# Designing a minibinder for cytidylate kinase

The target is cytidylate kinase from Methanosphaera stadtmanae.

Target sequence: MIITIGGLAGTGTSTTAKTLSQEINIPFISAGDVFRQMAVENNMTLLEFSEFAEGNDNIDKALDKRQAEIANNSENLIVEGRISAFFVNADYRIWLKAPDNVRAERISYREDKSLDTVKQEIAERTASERKRYMEIHDIDIDNLDIYDLIINTDTFNIESTVNIIKKCIENKK

Starting binder: SRMDLRFLEKFLRYVFLTPEERERLEDMSEEELEEEIREGLEKLSYFLREAEETGEYSDYFVDVLVDAFVENFRDPAREALERKRRQ

In silico complex, binder last:
Amino acid sequence: MIITIGGLAGTGTSTTAKTLSQEINIPFISAGDVFRQMAVENNMTLLEFSEFAEGNDNIDKALDKRQAEIANNSENLIVEGRISAFFVNADYRIWLKAPDNVRAERISYREDKSLDTVKQEIAERTASERKRYMEIHDIDIDNLDIYDLIINTDTFNIESTVNIIKKCIENKK
Amino acid sequence: SRMDLRFLEKFLRYVFLTPEERERLEDMSEEELEEEIREGLEKLSYFLREAEETGEYSDYFVDVLVDAFVENFRDPAREALERKRRQ
């Protein structure tokens, strides 16, 4: 069983993937894990590989490709990634969303930035990401048609979100 | 770019903790954990500021490193601190 969990920053994808993994006993993989693995494969330290990634759009594409390769060679995996649903041959494709003000609060906490700063940045960051995914991958991140389940994580807390996903998995036809 | 490589290396150590380093968090005192969390958050703050000023990394890649920092360091360290405070 291959599950993708995607969403913009501040929608709870990492926490949801981790909690779901623990509850259904399926491993999850993050882009950070993939990045570390790629550094090892290239015989580079994390510092050297981070410098190699500097200003290089190909590293983003390589991370997504490598994540898809790992998932496609796995029997059971939860893949946490913003656009992983477009690359991974998944049984379930899940999108998490939240209102921009809720996203700003979570990003402020996550990044240890003032809420006012994040509120000013969030629209521009989202627009920049949208443009980047279209340019690099030919992906419209606003097109949610590929997802099987879309959950508002402001309405549903972490426990409820994970329970909804578990119920979806148990009842697929 | 002008990002200090010694600093970047120290930040990346928090991002990609070894299993041994992660286990060591459980052995730290409350005061040691508080200091380690403070130091880690300072490095995160500095990284985010430098990444924005230099434009060296994509927003996606910055998010990848921040997510790894939270998963591998911040959350385990805060959980360990909470357990120490309950003892």

All structures and binding outcomes here are computed; none has been measured.

## Candidate 1

Binder Glu9 touches target Leu47, binder Ser58 hydrogen-bonds to target Asp60, and binder Phe61 meets target Phe35, Ala53 and Leu63. What does E9S/S58D/F61I do?

It ranks lower than the starting design, which remains the incumbent. No reliable pose emerges, but aspartate may repel target Asp60, and isoleucine may underfill the hydrophobic patch.

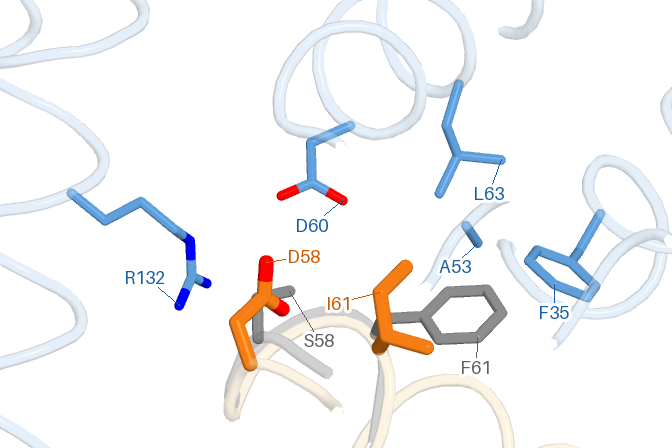
F61I and S58D near target Phe35 and Asp60, with old side chains gray, new ones orange and target residues blue. Here and below, any dashes link polar atoms that lie close in one sampled model; only those that persist from model to model count as bonds in the text.

## Candidate 2

Binder Leu12 and Phe16 share target Leu46, binder Asp67 pairs with target Arg110, and binder Arg74 touches target Tyr109. How does L12N/F16T/D67E/R74L fare?

These swaps are predicted to diminish binding. Their contacts are uncertain, though smaller polar residues probably cover the target's leucine poorly.

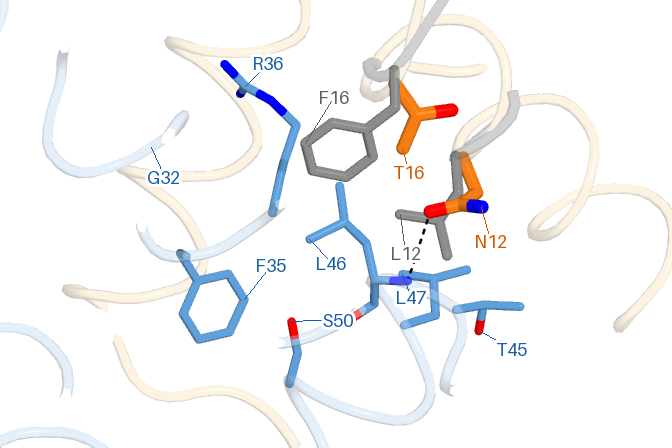
F16T and L12N near target Phe35, Leu46 and Leu47.

## Candidate 3

Binder Leu12 and Phe16 contact target Leu46, binder Leu44 meets target Glu111, and binder Asp59 grazes target Ser128. What follows from L12F/F16Q/L44N/D59L?

The candidate is less likely to bind, by the model, and has no dependable placement. Losing hydrophobic surface at binder positions 16 and 44 could be responsible.

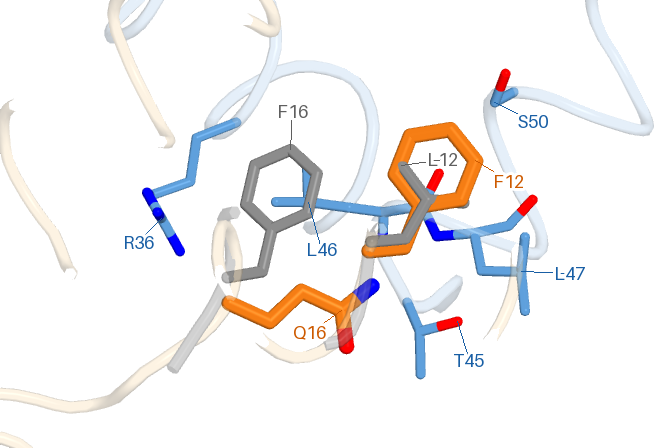
F16Q and L12F near target Arg36, Leu46 and Leu47.

## Candidate 4

Binder Ser58 and Tyr60 hydrogen-bond to target Asp60 and Asp64, respectively. Binder Leu12 covers target Leu46 and Leu47, and binder Val70 brushes target Arg110. Where does L12D/S58R/Y60K/V70Y rank?

It ranks far lower, with its pose unresolved. Positive charges near the target's aspartates may not make up for two specific hydrogen bonds and a hydrophobic contact.

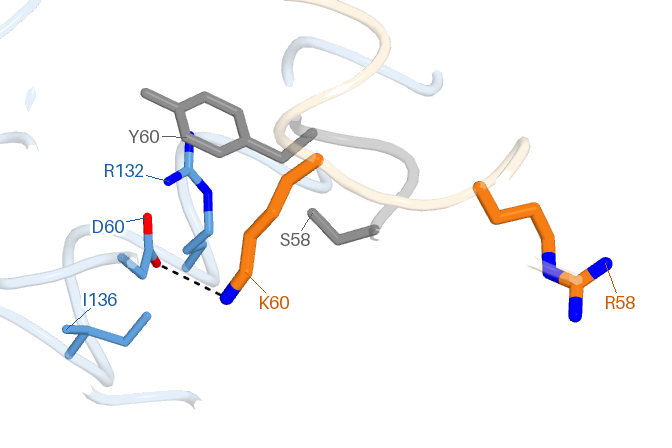
Y60K and S58R near target Asp60 and Arg132.

## Candidate 5

Binder Asp63 forms salt bridges with target Arg82, Arg110 and Arg125, while binder Leu12 and Glu71 touch target Leu47 and Phe28, respectively. What about L12V/D63E/E71N?

Predicted binding diminishes, and the new contacts cannot be trusted. Glutamate keeps the charge but may be too long for the arginine cluster; the other swaps could also contribute.

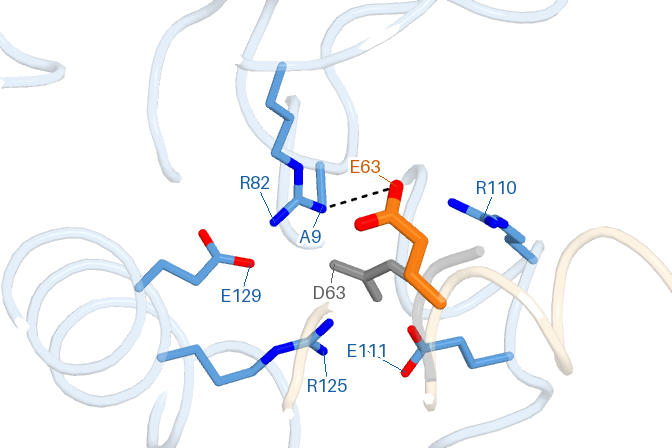
D63E among target Arg82, Arg110 and Arg125.

## Candidate 6

Binder Tyr57 hydrogen-bonds to the backbone of target Ser50, binder Val64 meets target Ala31, and binder Arg74 meets target Tyr109. How does Y57F/V64F/R74Y compare?

It ranks about level, so the incumbent stays. In a different pose, binder Phe64 reaches target Phe35 and Leu63, and binder Tyr74 bonds to the backbone of target Ile107, perhaps offsetting the lost hydrogen bond.

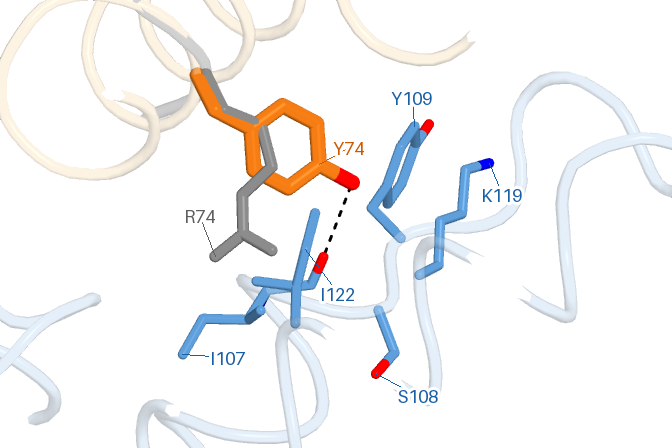
R74Y near target Ile107, Tyr109 and Ile122.

## Candidate 7

Binder Phe16 lies against target Phe35, binder Leu48 against target Glu111 and Lys113. Binder Tyr60 bonds to target Asp64, and binder Val70 skims target Arg110. What does F16D/L48Y/Y60E/V70I bring?

By the model, binding is less likely, and no clear pose forms. Acids plausibly suit neither the hydrophobic patch nor the neighborhood of target Asp64.

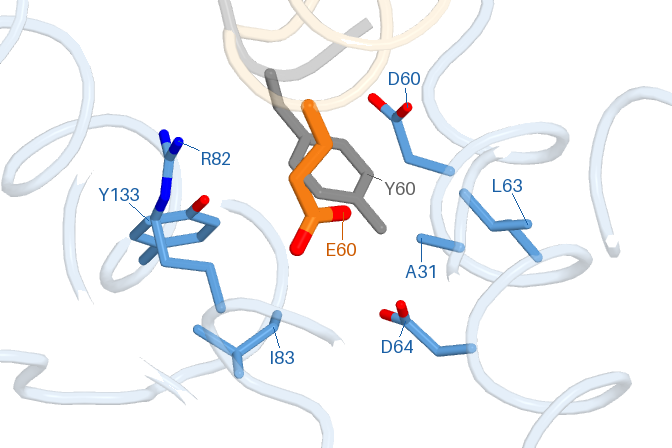
Y60E near target Asp60, Asp64 and Arg82.

## Candidate 8

Binder Glu56 sits against the like-charged target Glu54, while binder Val64 and Arg74 touch target Ala31 and Tyr109, respectively. How does E56K/V64I/R74V do?

Predicted binding is essentially unchanged, and the swaps are dropped. Binder Lys56 gains a salt bridge to target Glu54, while binder Val74 meets target Arg110 instead of Tyr109; gain and loss may cancel.

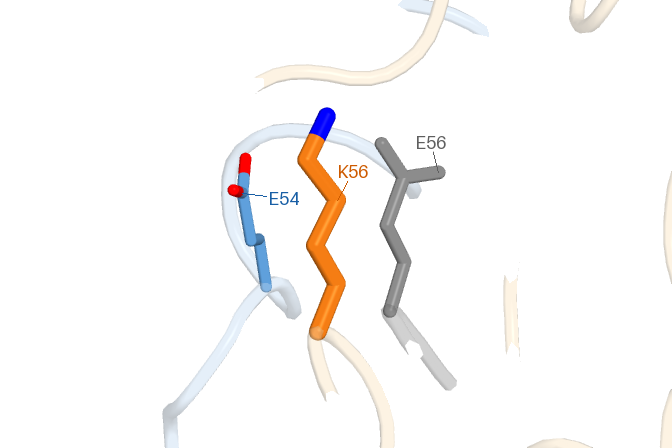
E56K beside target Glu54.

## Candidate 9

Binder Leu5 rests on target Glu51, binder Asp59 grazes target Arg125, Ser128 and Glu129, and binder Ala68 brushes target Gly32. What comes of L5R/D59Y/A68S?

The set is predicted to boost binding and becomes the incumbent. Binder Arg5 forms a salt bridge with target Glu51 and reaches target Leu47, while binder Tyr59 presses against the residues aspartate only grazed. Either could explain the gain; binder Ser68 stays peripheral.

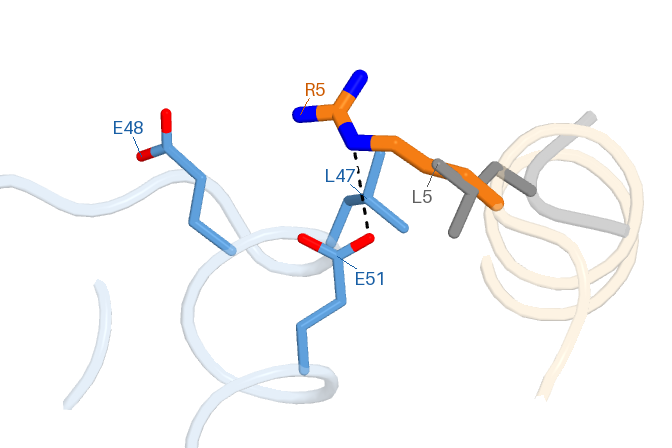
L5R near target Leu47 and Glu51.

## Candidate 10

Binder Glu56, Val64 and Val70 touch target Glu54, Ala31 and Arg110, respectively; binder Asp75 has no consistent partner. Where does E56R/V64I/V70A/D75E land?

It ranks slightly lower. Binder Arg56 pairs with target Glu54 and binder Glu75 bonds to target Tyr109. However, binder Ala70 hardly reaches target Arg110 and binder Tyr57 loses its bond to target Ser50, which may tip the balance.

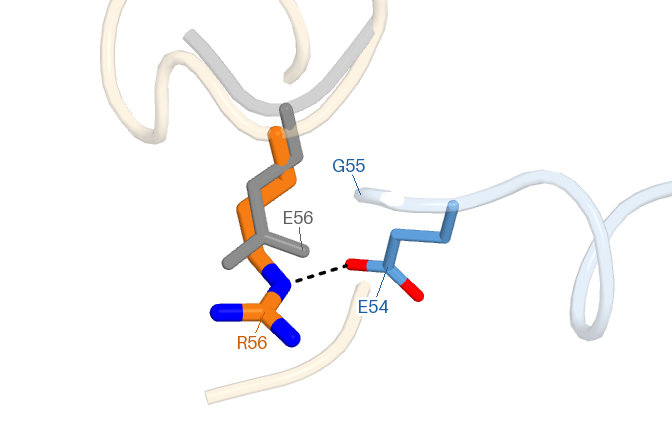
E56R beside target Glu54 and Gly55.

## Candidate 11

Binder Ser1 and Ser58 hydrogen-bond to target Glu54 and Asp60, respectively, and binder Glu52 lies near target Glu121. What happens with S1H/E52F/S58K?

The model finds it far less likely to bind and cannot place it reliably. Every candidate replacing binder Ser58 has fallen, suggesting a site suited to a small hydroxyl, though none isolates that swap.

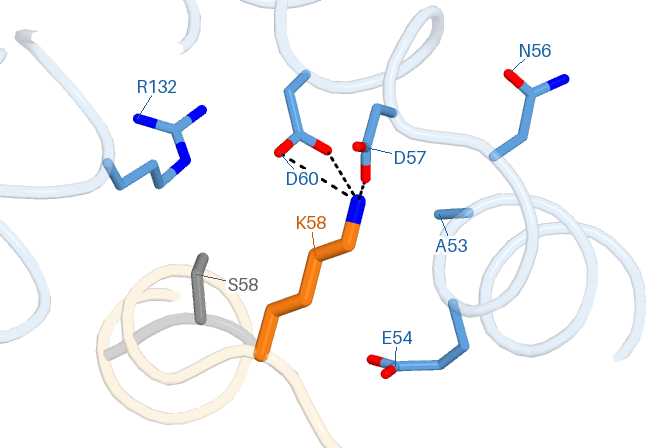
S58K near target Asp60 and Arg132.

## Candidate 12

Binder Leu48 contacts target Glu111 and Lys113, binder Tyr60 target Asp60 and Arg82, and binder Val66 target Arg110. How does L48N/Y60E/V66K fare?

It ranks lower, without a settled pose. Repulsion is a possible cause, since glutamate would approach target Asp60 and lysine target Arg110.

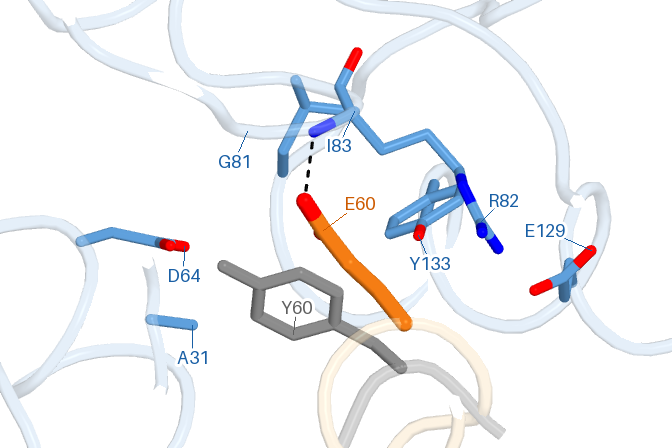
Y60E near target Asp64 and Arg82.

## Candidate 13

Binder Phe61 nestles against target Phe35, Ala53 and Ile59. Binder Glu9, Glu56 and Val64 touch target Leu47, Glu54 and Ala31, respectively. What does E9A/E56K/F61M/V64I do?

The ranking hardly moves, and the incumbent holds. Binder Met61 keeps only target Phe35, but binder Ile64 adds target Leu63, possibly compensating.

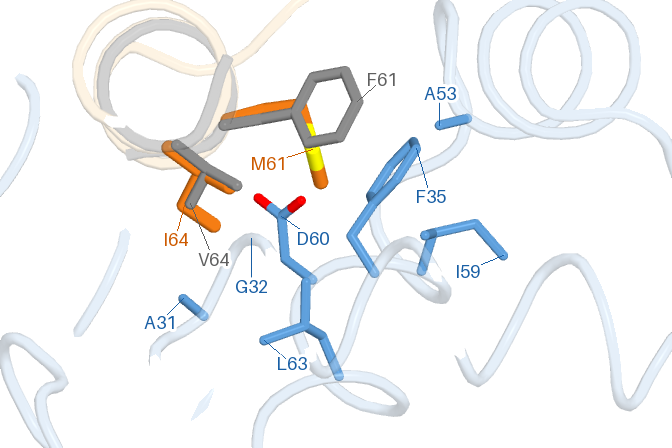
F61M and V64I near target Ala31, Phe35 and Leu63.

## Candidate 14

Binder Arg5 pairs with target Glu51, binder Phe16 covers target Phe35, binder Leu48 meets target Glu111, and binder Arg74 bonds to the backbone of target Tyr109 and Arg110. What about R5E/F16D/L48F/R74Y?

It is predicted to diminish binding sharply. The geometry is uncertain, but the swaps probably turn a salt bridge into repulsion and put charge on a hydrophobic patch.

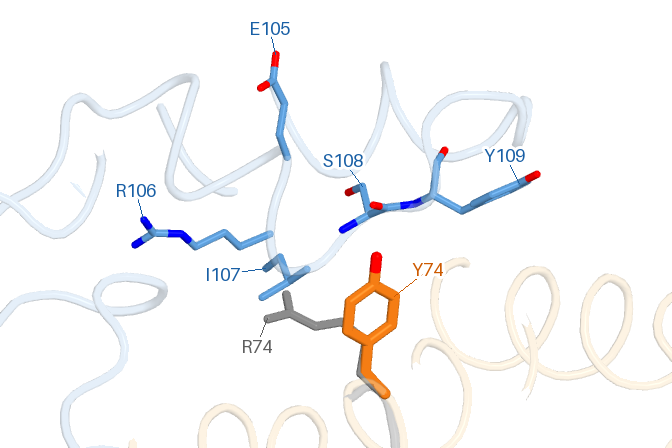
R74Y near target Ile107 and Tyr109.

## Candidate 15

Binder Glu56, Val64 and Val70 contact target Glu54, Ala31 and Arg110, respectively, and binder Glu71 pairs with target Lys18. How does E56R/V64I/V70A/E71L compare?

It ranks higher and takes over as incumbent. Binder Arg56 bridges to target Glu54, while binder Leu71 only skims target Ser14 and Lys18. Candidate 10 shares three swaps, so the difference lies in including E71L or omitting D75E; the contacts do not explain why.

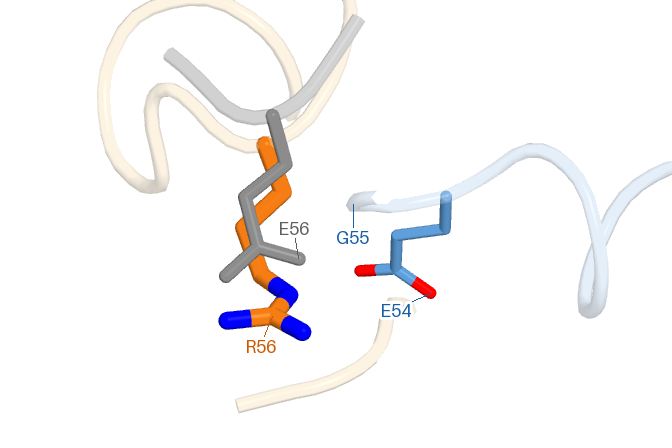
E56R next to target Glu54 and Gly55.

## Candidate 16

Binder Arg56 pairs with target Glu54, binder Tyr59 lies on target Arg125 and Ser128, and binder Asp75 lacks a steady contact. What follows from R56K/Y59N/D75E?

Slightly more likely to bind by the model, this becomes the incumbent. Binder Lys56 keeps the salt bridge, binder Asn59 hydrogen-bonds to target Ser128, and binder Glu75 brushes target Tyr109. Added hydrogen bonds, including one from binder Tyr57 to target Glu54, may supply the edge.

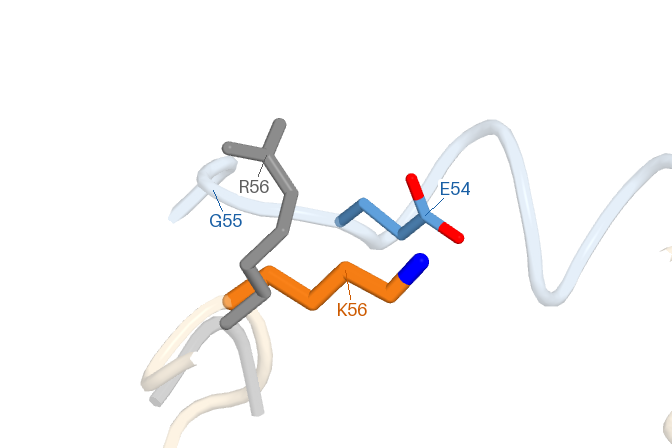
R56K beside target Glu54 and Gly55.

## Candidate 17

Binder Leu41 touches target Asp112, binder Lys56 pairs with target Glu54, and binder Asn59 bonds to target Ser128. Where does L41F/K56R/N59Y rank?

It ranks lower. Binder Phe41 still meets target Asp112 and binder Tyr59 spreads across the target helix, but the salt bridge and hydrogen bond disappear. Binder Arg56 and Tyr59 both served in an earlier incumbent, so the bulkier phenylalanine may share the blame.

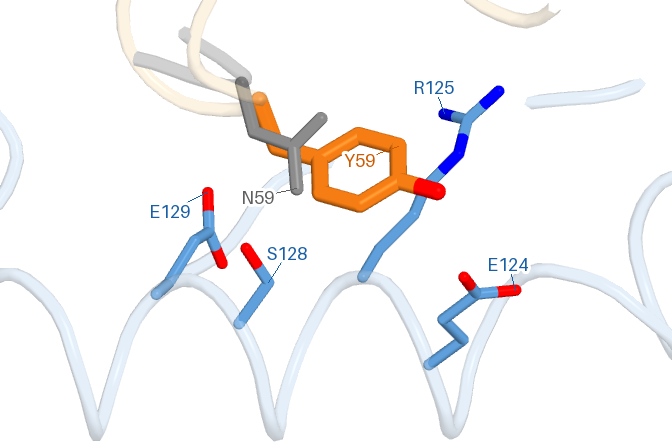
N59Y near target Glu124, Arg125, Ser128 and Glu129.

## What this target wants

Candidate 16 is the best overall, carrying L5R/E56K/D59N/V64I/A68S/V70A/E71L/D75E. It ranks far higher than the start, with moderate confidence in its predicted interface.

Final binder: SRMDRRFLEKFLRYVFLTPEERERLEDMSEEELEEEIREGLEKLSYFLREAEETGKYSNYFVDILVDSFALNFREPAREALERKRRQ

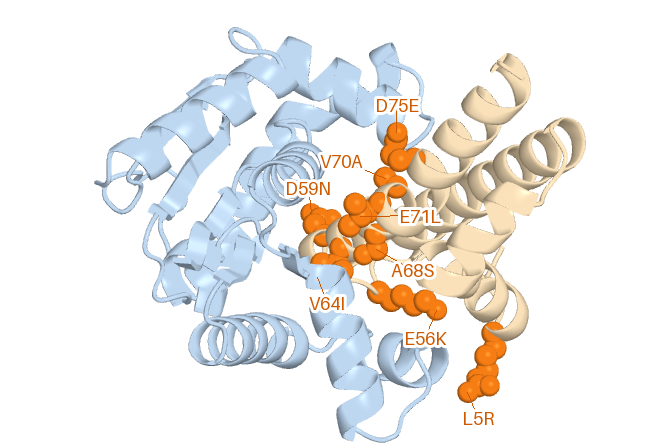
The final complex, with the target pale blue, the binder pale orange and side chains changed from the start as orange spheres.

The predictions favor positive side chains at binder positions 5 and 56, facing target Glu51 and Glu54, although the latter bridge does not guarantee a gain. They favor hydrophobic cover from binder Leu8, Leu12, Phe16, Phe61 and Ile64 over target Ala31, Phe35, Leu46 and Leu47, with binder Leu71 against target Phe28.

The preferred polar contacts join binder Ser58, Asn59 and Tyr60 to target Asp60, Ser128 and Asp64, respectively. Binder Asp63 and Asp67 pair with target Arg82 and Arg110, while binder Arg74 and Arg78 hold target Tyr109.

The predictions argue against polar residues at binder position 16, charges at 58 or 60, and replacing binder Leu12 or Leu48. Because swaps always come in groups, each single-position preference remains an inference.